Designing an antibody Fv against a DUF2158 domain

The target was a DUF2158 domain-containing protein from Actinomycetes, possibly one domain of it: MAIERGDVLKATTAGGGTIELRALGAPMQGRDFPVVWVCTEAEWRRSQAVGDEADGLPWPLDAVQELATA

The starting Fv, numbered sequentially along each chain: VH: QVQLVQSGGGLVQPGGSLRVSCAASGFTFNDYIMDWVRQAPGKGFEWVGRSKDKANNFTTEYAASVRGRFTISRHTSEDLLYLELNTVKTEDTAVYFCARMNYEEGEYYIIDIGFDIWGQGTMVTVSS VL: DIQMTQSPSSVSASVGDRVIITCRASQGIFHVLAWYQQKPGRAPRLLIYDASTLYSGVPSRFSGRGSGTEFTLTINSLQPEDFATYYCQQLFLLPLTFGGGTKVEIK

A model of the two together, with the target as the first chain:
Amino acid sequence: MAIERGDVLKATTAGGGTIELRALGAPMQGRDFPVVWVCTEAEWRRSQAVGDEADGLPWPLDAVQELATA
Amino acid sequence: QVQLVQSGGGLVQPGGSLRVSCAASGFTFNDYIMDWVRQAPGKGFEWVGRSKDKANNFTTEYAASVRGRFTISRHTSEDLLYLELNTVKTEDTAVYFCARMNYEEGEYYIIDIGFDIWGQGTMVTVSS
Amino acid sequence: DIQMTQSPSSVSASVGDRVIITCRASQGIFHVLAWYQQKPGRAPRLLIYDASTLYSGVPSRFSGRGSGTEFTLTINSLQPEDFATYYCQQLFLLPLTFGGGTKVEIK
């Protein structure tokens, strides 16, 4: 999976639902499993407008999928 | 008339074993993630574990506090959910609830609903 | 693990009062939060899901707000049947975790 910074991802929550996230970088090895750092669309837009780093969190790589380009 | 009816429970000595059962009716049981949640007397809730749905091959996940000691399983044709408590400790004393995890399908996204149906609860007391 | 912190732990109120309960997550959980009501000796009842959506059959005096890390449940005109303990729950990451509860008592 070729995830890059700024990509829009469809993530599966622990409840079984889905949410839309922005990738903050390429996947990397986390402490227990591979992760991708992500943030909300709102935080992405805020960080892009201000020019600082987005506040994000690590998300399990096996719980994301790229959105089809629509 | 969607419901979850629990049975089993009772008193067990430390190190012992016990099974709690949860019978589902009124919905397509195998299409739902089913969870166990417990509530110690006078306290809040602790998630125990889950059986995923048929689309996820009914795989299970557990809280760290019970992993290796408790087993969650289904009888998929009888719509029964089980929680087997093994090597129990006094800290396992609680009311155990089964609950259905639900979600709402939207056009592009699935919205988390949470536990929309709960069993009535089953008391498990671990005491010498 | 995501810690869910509720405040206040209890509130004394009268019928007709507006009651506001706050839930804080130790990290962002987007809108992936539910609110439950529990009366003694009973199973919890779902009130609000997705932070702000009213579950079917729940009176409109209940409402939810928030996203990210800060969430509120509001009861706009407390009724006798609303005296209970209320819990928030995140559904974002395993393990699923609940707030410590807020007991709403008769003043």

All structures were computed, and each effect reflects a predicted interface rather than a measurement.

The first candidate carried light-chain Q27V + L93M, in CDR-L1 and CDR-L3. The starting Fv had no reliable pose, so the old residues had no assignable contacts. Predicted affinity was higher, and this became the running best. M93 lay against target L57 and W59, while V27 made no lasting contact. A flexible methionine plausibly suited that hydrophobic patch, though neither mutation was tested alone.

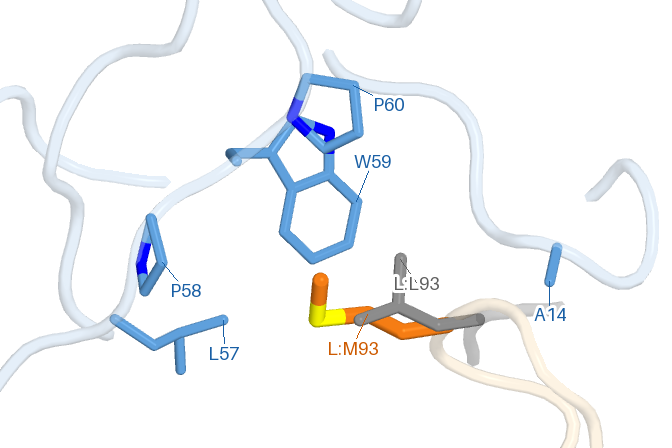
Light-chain L93M near target L57 and W59, with the old side chain gray, the new one orange and target residues blue. Dashes in these pictures mark polar contacts in a single prediction; a bond that most other predictions lack is treated as absent in the text.

Heavy-chain M101D + D112N changed CDR-H3. M101 had rested on target G15, as had D112, which also hydrogen-bonded to T13 and the backbone of G16 and G17. The pair was predicted to be severely damaging. No reliable pose remained, perhaps because a charge at 101 was costly to bury against glycine.

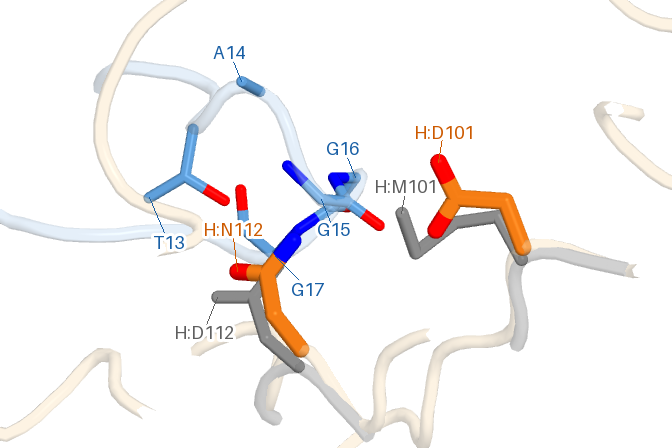
Heavy-chain M101D + D112N, laid onto the earlier pose, with target T13 through G17.

Next came heavy-chain N30S + Y103L. N30, in CDR-H1, had no stable contact, and Y103, in CDR-H3, only grazed target G15. Predicted affinity was higher, and both mutations entered the running best. L103 settled against target G16, while S30 made no lasting contact. Leucine may have fitted the exposed glycine backbone better than a bulky ring.

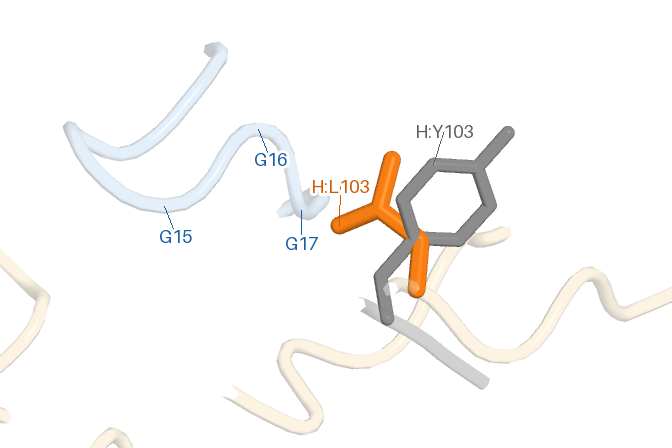
Heavy-chain Y103L beside target G15, G16 and G17.

In heavy-chain R50Y + I110V, the CDR-H2 arginine had hydrogen-bonded to the backbone of target A14, and I110 in CDR-H3 had touched G17 and made backbone hydrogen bonds with T18. This candidate had lower predicted affinity. V110 kept those contacts, but Y50 merely brushed A14, making the lost arginine bond the likelier cause.

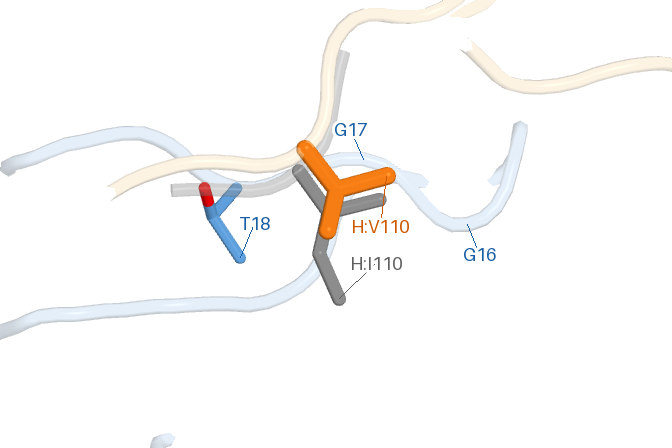
Heavy-chain I110V with target G16, G17 and T18.

Heavy-chain Y109V + light-chain L91Y altered both CDR3 loops. Y109 had contacted target K10, T18 and E20, hydrogen-bonding to E20, while L91 sat on G15 and bonded backbone to backbone with A14 and G15. Predicted affinity was much lower. The model could no longer place the Fv with confidence. Valine lacks tyrosine's reach and hydroxyl, and a ring at 91 may have crowded the target loop.

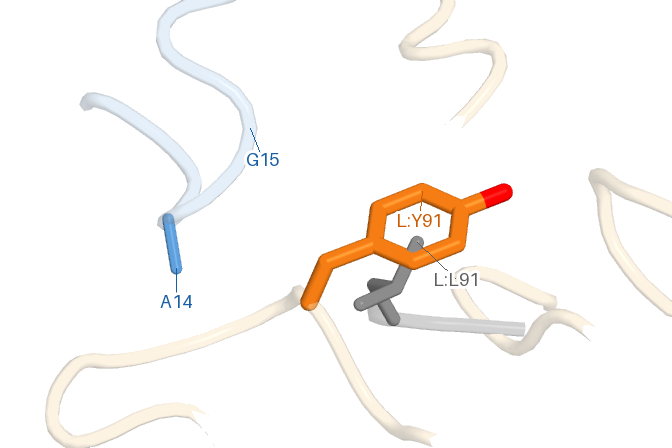
Light-chain L91Y next to target A14 and G15.

Heavy-chain L103Y + light-chain V32Y replaced a leucine on target G16 and a CDR-L1 valine on target T13. Together they were predicted to be highly damaging. The pose shifted, with Y103 on target G17 and Y32 skimming L57 and W59. Light-chain V27 and F30 gained contacts, but heavy-chain Y108 and I110 lost their backbone bonds to target K10 and T18. The added bulk probably pushed the Fv out of register.

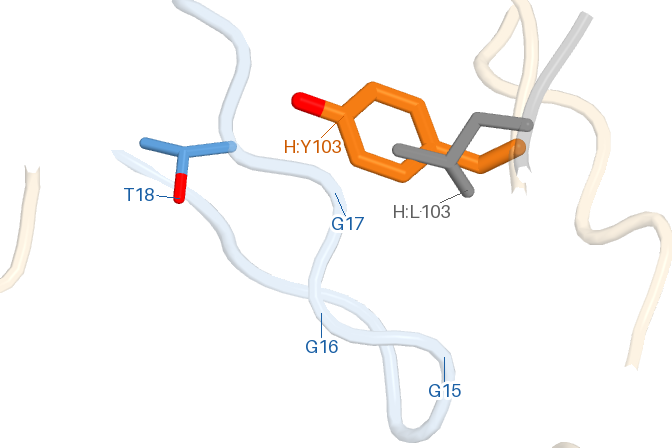
Heavy-chain L103Y with target G15 through T18, the old binder laid onto the new pose.

Heavy-chain S30N + M101I restored the noncontacting asparagine and replaced the methionine on target G15. Predicted affinity was essentially unchanged, and the running best stood. N30 remained out of contact and I101 still covered G15, suggesting that another nonpolar side chain could serve at 101.

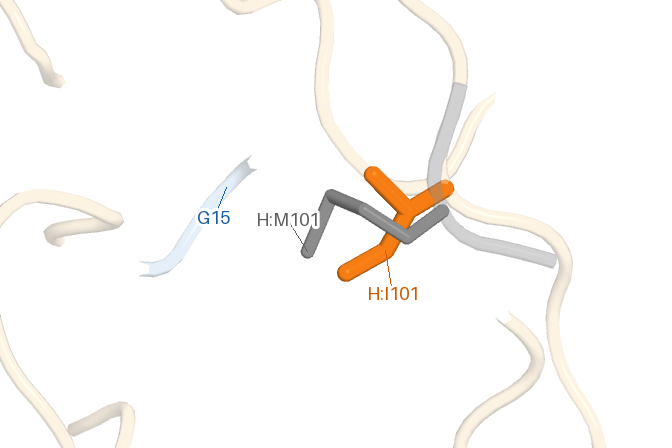
Heavy-chain M101I with target G15.

Light-chain V32S + L94V shrank the residues resting on target T13 and A14, respectively. The combination was predicted to be damaging. Both replacements only just reached their partners, so looser packing on the two sites was a reasonable explanation.

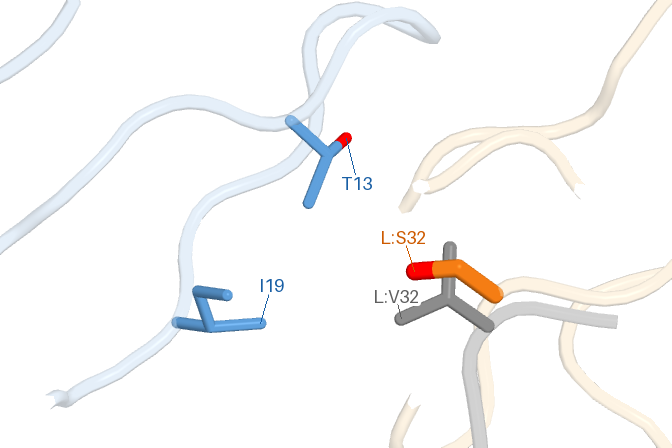
Light-chain V32S near target T13 and I19.

Heavy-chain L103Q + light-chain V32T put polar groups where leucine had met target G16 and valine had met target T13. These mutations were predicted to be tolerated, leaving the running best in place. Q103 stayed on G16 and added a hydrogen bond to the G15 backbone, while T32, although shaped like valine, touched T13 only lightly. A small gain may have offset a small loss.

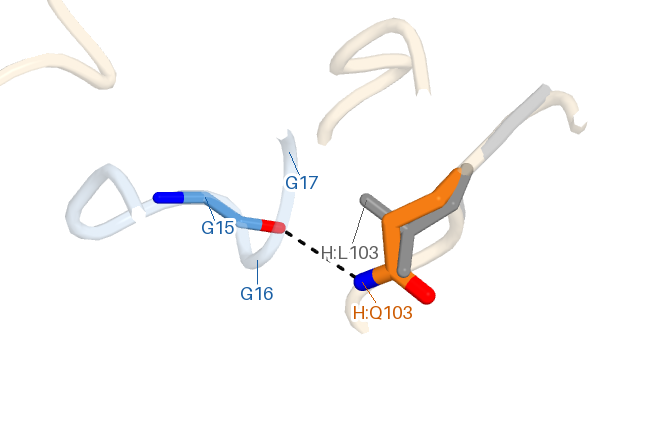
Heavy-chain L103Q alongside target G15, G16 and G17.

Heavy-chain R50L + Y108D changed the arginine bonded to target A14 and a CDR-H3 residue whose backbone bonded to target K10. Predicted affinity came out lower. D108 preserved its backbone bond, but L50 lost steady contact, and light-chain M93 came away from target W59. Leucine's inability to donate a side-chain hydrogen bond probably mattered.

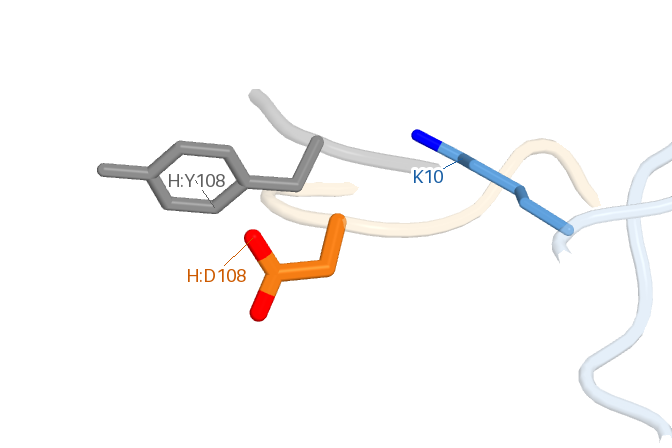
Heavy-chain Y108D with target K10.

Heavy-chain R50W + light-chain F92Y paired that arginine with a CDR-L3 phenylalanine, which had lain on target I19 and W59 and shared a backbone bond with A14. Predicted affinity was lower here. Y92 kept these contacts, and W50 leaned on A14 without a hydrogen bond. Packing apparently could not replace the bond, though the extra hydroxyl at 92 may also have suited its nonpolar surroundings poorly.

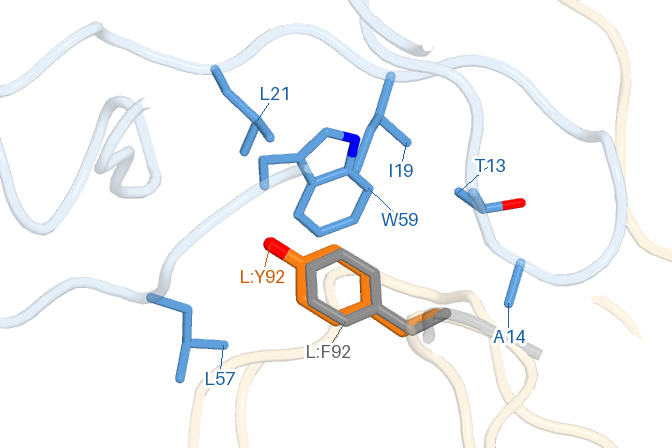
Light-chain F92Y among target A14, I19, L57 and W59.

Heavy-chain R50Q + light-chain V32A shortened the side chains that had bonded to target A14 and rested on target T13. This was predicted to be strongly damaging. No dependable pose emerged. Glutamine can donate hydrogen bonds but may have fallen short, and alanine offered little surface for packing.

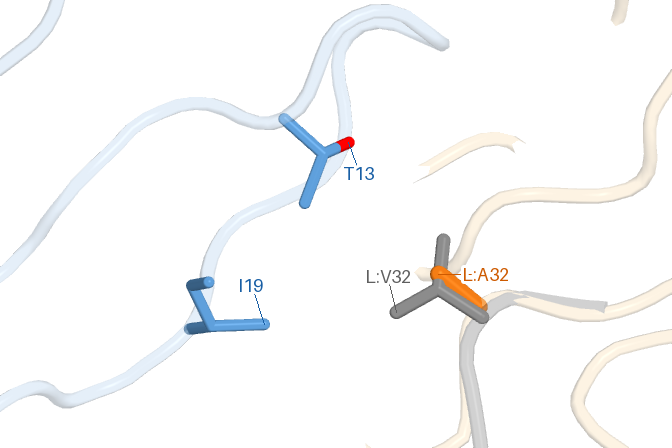
Light-chain V32A near target T13 and I19.

Heavy-chain D112H + light-chain F92L replaced the aspartate bonded to target T13, G16 and G17, and the ring on target I19 and W59. Predicted affinity was far lower. H112 kept the T13 bond and pressed on T13, G15 and G17, but lost the backbone bonds. L92 no longer reached I19, and light-chain V32 lost T13. Crowding at 112 and poorer filling at 92 could both have contributed.

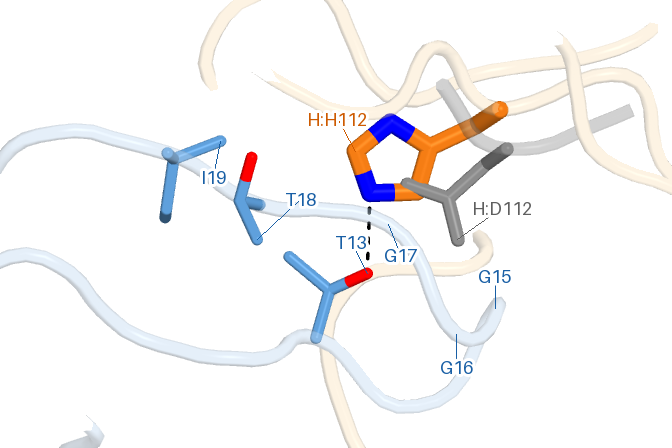
Heavy-chain D112H with target T13 and G15 through I19.

Heavy-chain R50Y + D112G removed two side chains that had hydrogen-bonded to the target, one at A14 and the other at T13, G16 and G17. The candidate had much lower predicted affinity. Its pose was uncertain, and giving up both sets of bonds at once may have left this stretch of the target poorly anchored.

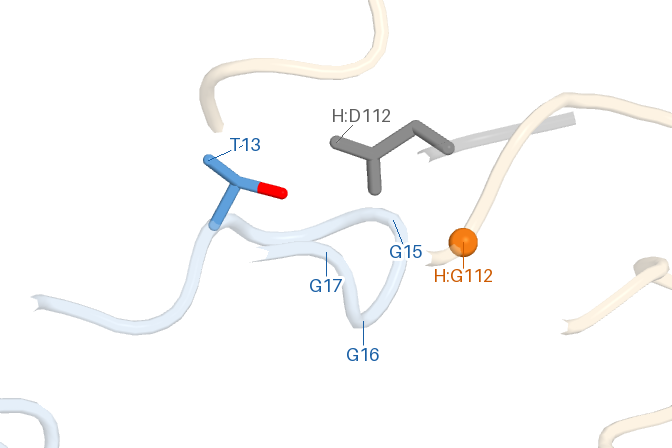
Heavy-chain D112G beside target T13, G15, G16 and G17.

Heavy-chain L103S + D112L changed the leucine on target G16 and the aspartate bonded to that same stretch. The model predicted the pair to be very damaging. It found no convincing pose. Serine may have covered G16 poorly, while leucine at 112 would have confronted polar backbone groups with bulk and no bonding partner.

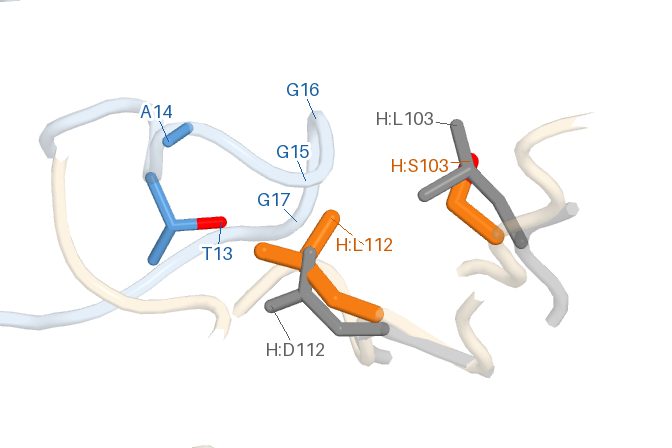
Heavy-chain L103S + D112L, laid onto the earlier pose, with target T13 through G17.

Heavy-chain D112G + light-chain F30E replaced that same aspartate and a CDR-L1 ring that had lain across target I19, L21 and T40. Predicted affinity was much higher, and this became the running best. G112 only skimmed target G15 and G17, and E30 kept just T40, so the contacts did not explain the gain. Relief of crowding was one possibility. The aspartate's bonds were evidently dispensable in this combination, although D112G had fared very differently alongside R50Y.

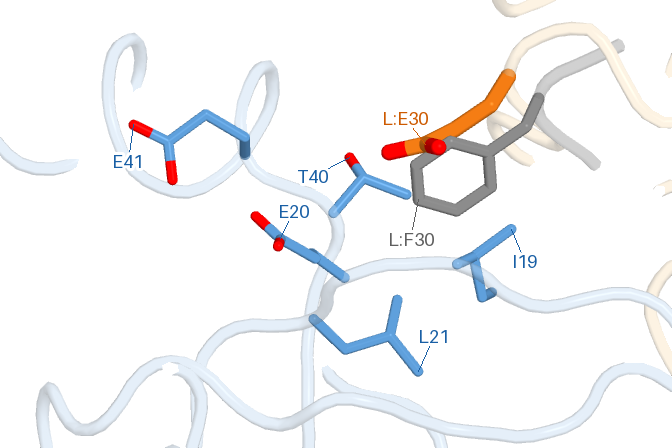
Light-chain F30E with target I19, L21, T40 and E41.

Light-chain F92Y + L96W enlarged two CDR-L3 residues. F92 now contacted target I19, L57 and W59 and kept its backbone bond with A14, while L96 rested on A14. The result was a far lower predicted affinity. The Fv lacked a trustworthy pose, possibly because tryptophan overfilled the space around A14 or the hydroxyl disturbed the hydrophobic patch.

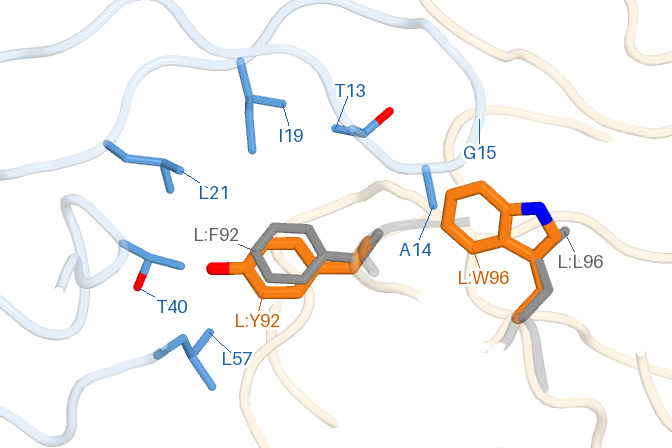
Light-chain F92Y + L96W, laid onto the earlier pose, with target A14, I19 and L57.

Heavy-chain R50L + light-chain G28W replaced the arginine bonded to target A14 and a CDR-L1 glycine that just reached target T40. These changes were predicted to be severely damaging. No pose was well supported. The arginine's bond was presumably lost again, and tryptophan may have clashed near T40 or strained the binder's loop.

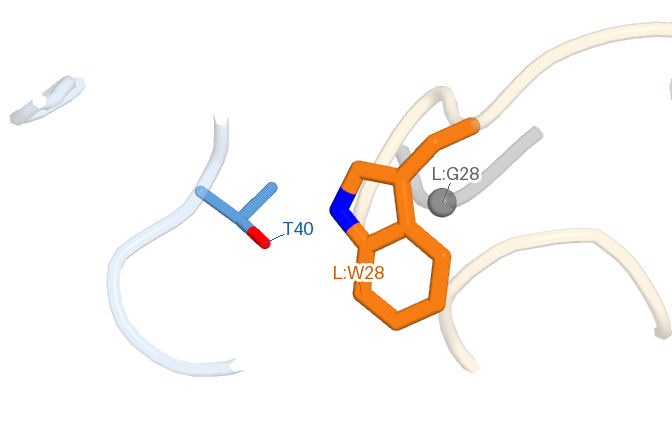
Light-chain G28W near target T40.

The overall best carried heavy-chain N30S + Y103L + D112G and light-chain Q27V + F30E + L93M. It had a confidently modelled interface and much higher predicted affinity than the start.

Its sequence was: VH: QVQLVQSGGGLVQPGGSLRVSCAASGFTFSDYIMDWVRQAPGKGFEWVGRSKDKANNFTTEYAASVRGRFTISRHTSEDLLYLELNTVKTEDTAVYFCARMNLEEGEYYIIGIGFDIWGQGTMVTVSS VL: DIQMTQSPSSVSASVGDRVIITCRASVGIEHVLAWYQQKPGRAPRLLIYDASTLYSGVPSRFSGRGSGTEFTLTINSLQPEDFATYYCQQLFMLPLTFGGGTKVEIK

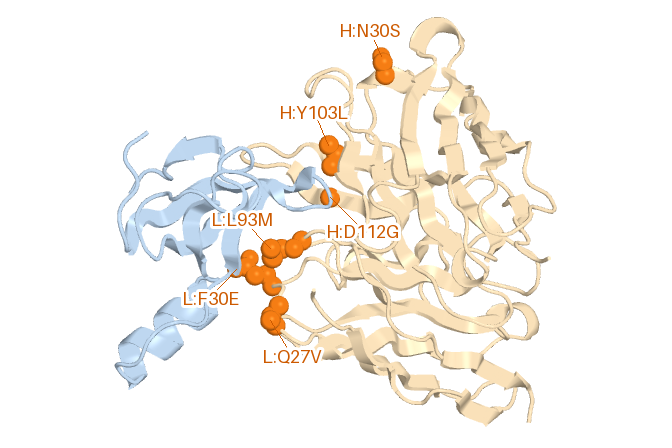
The final complex, with the target pale blue, the binder pale orange and side chains that differ from the start as orange spheres.

The predictions favored a binder that gripped the backbone of the target's glycine-rich loop and adjoining strands. Heavy-chain R50 bonded to target A14, and every candidate that replaced it had lower predicted affinity. Backbone bonds ran from light-chain L91 and F92 to the target's A14–G15 loop, and from heavy-chain Y108 and I110 to target K10 and T18, with Y109 resting on T18.

Around these bonds, they favored medium-sized side chains: methionine or isoleucine at heavy-chain 101, leucine or glutamine at heavy-chain 103, valine or threonine at light-chain 32, and leucines at light-chain 91, 94 and 96. The target's hydrophobic I19, L57 and W59 were best covered by light-chain F92, with M93 joining on the latter two. Glycine at heavy-chain 112 was favored together with glutamate at light-chain 30.

The predictions argued against losing heavy-chain R50, placing a charge at heavy-chain 101 or bulk at 112, trimming light-chain V32 or L94, replacing light-chain F92, and adding large rings at light-chain 28, 32, 91 or 96. Because all mutations were tested in pairs, these preferences for single positions remained inferences.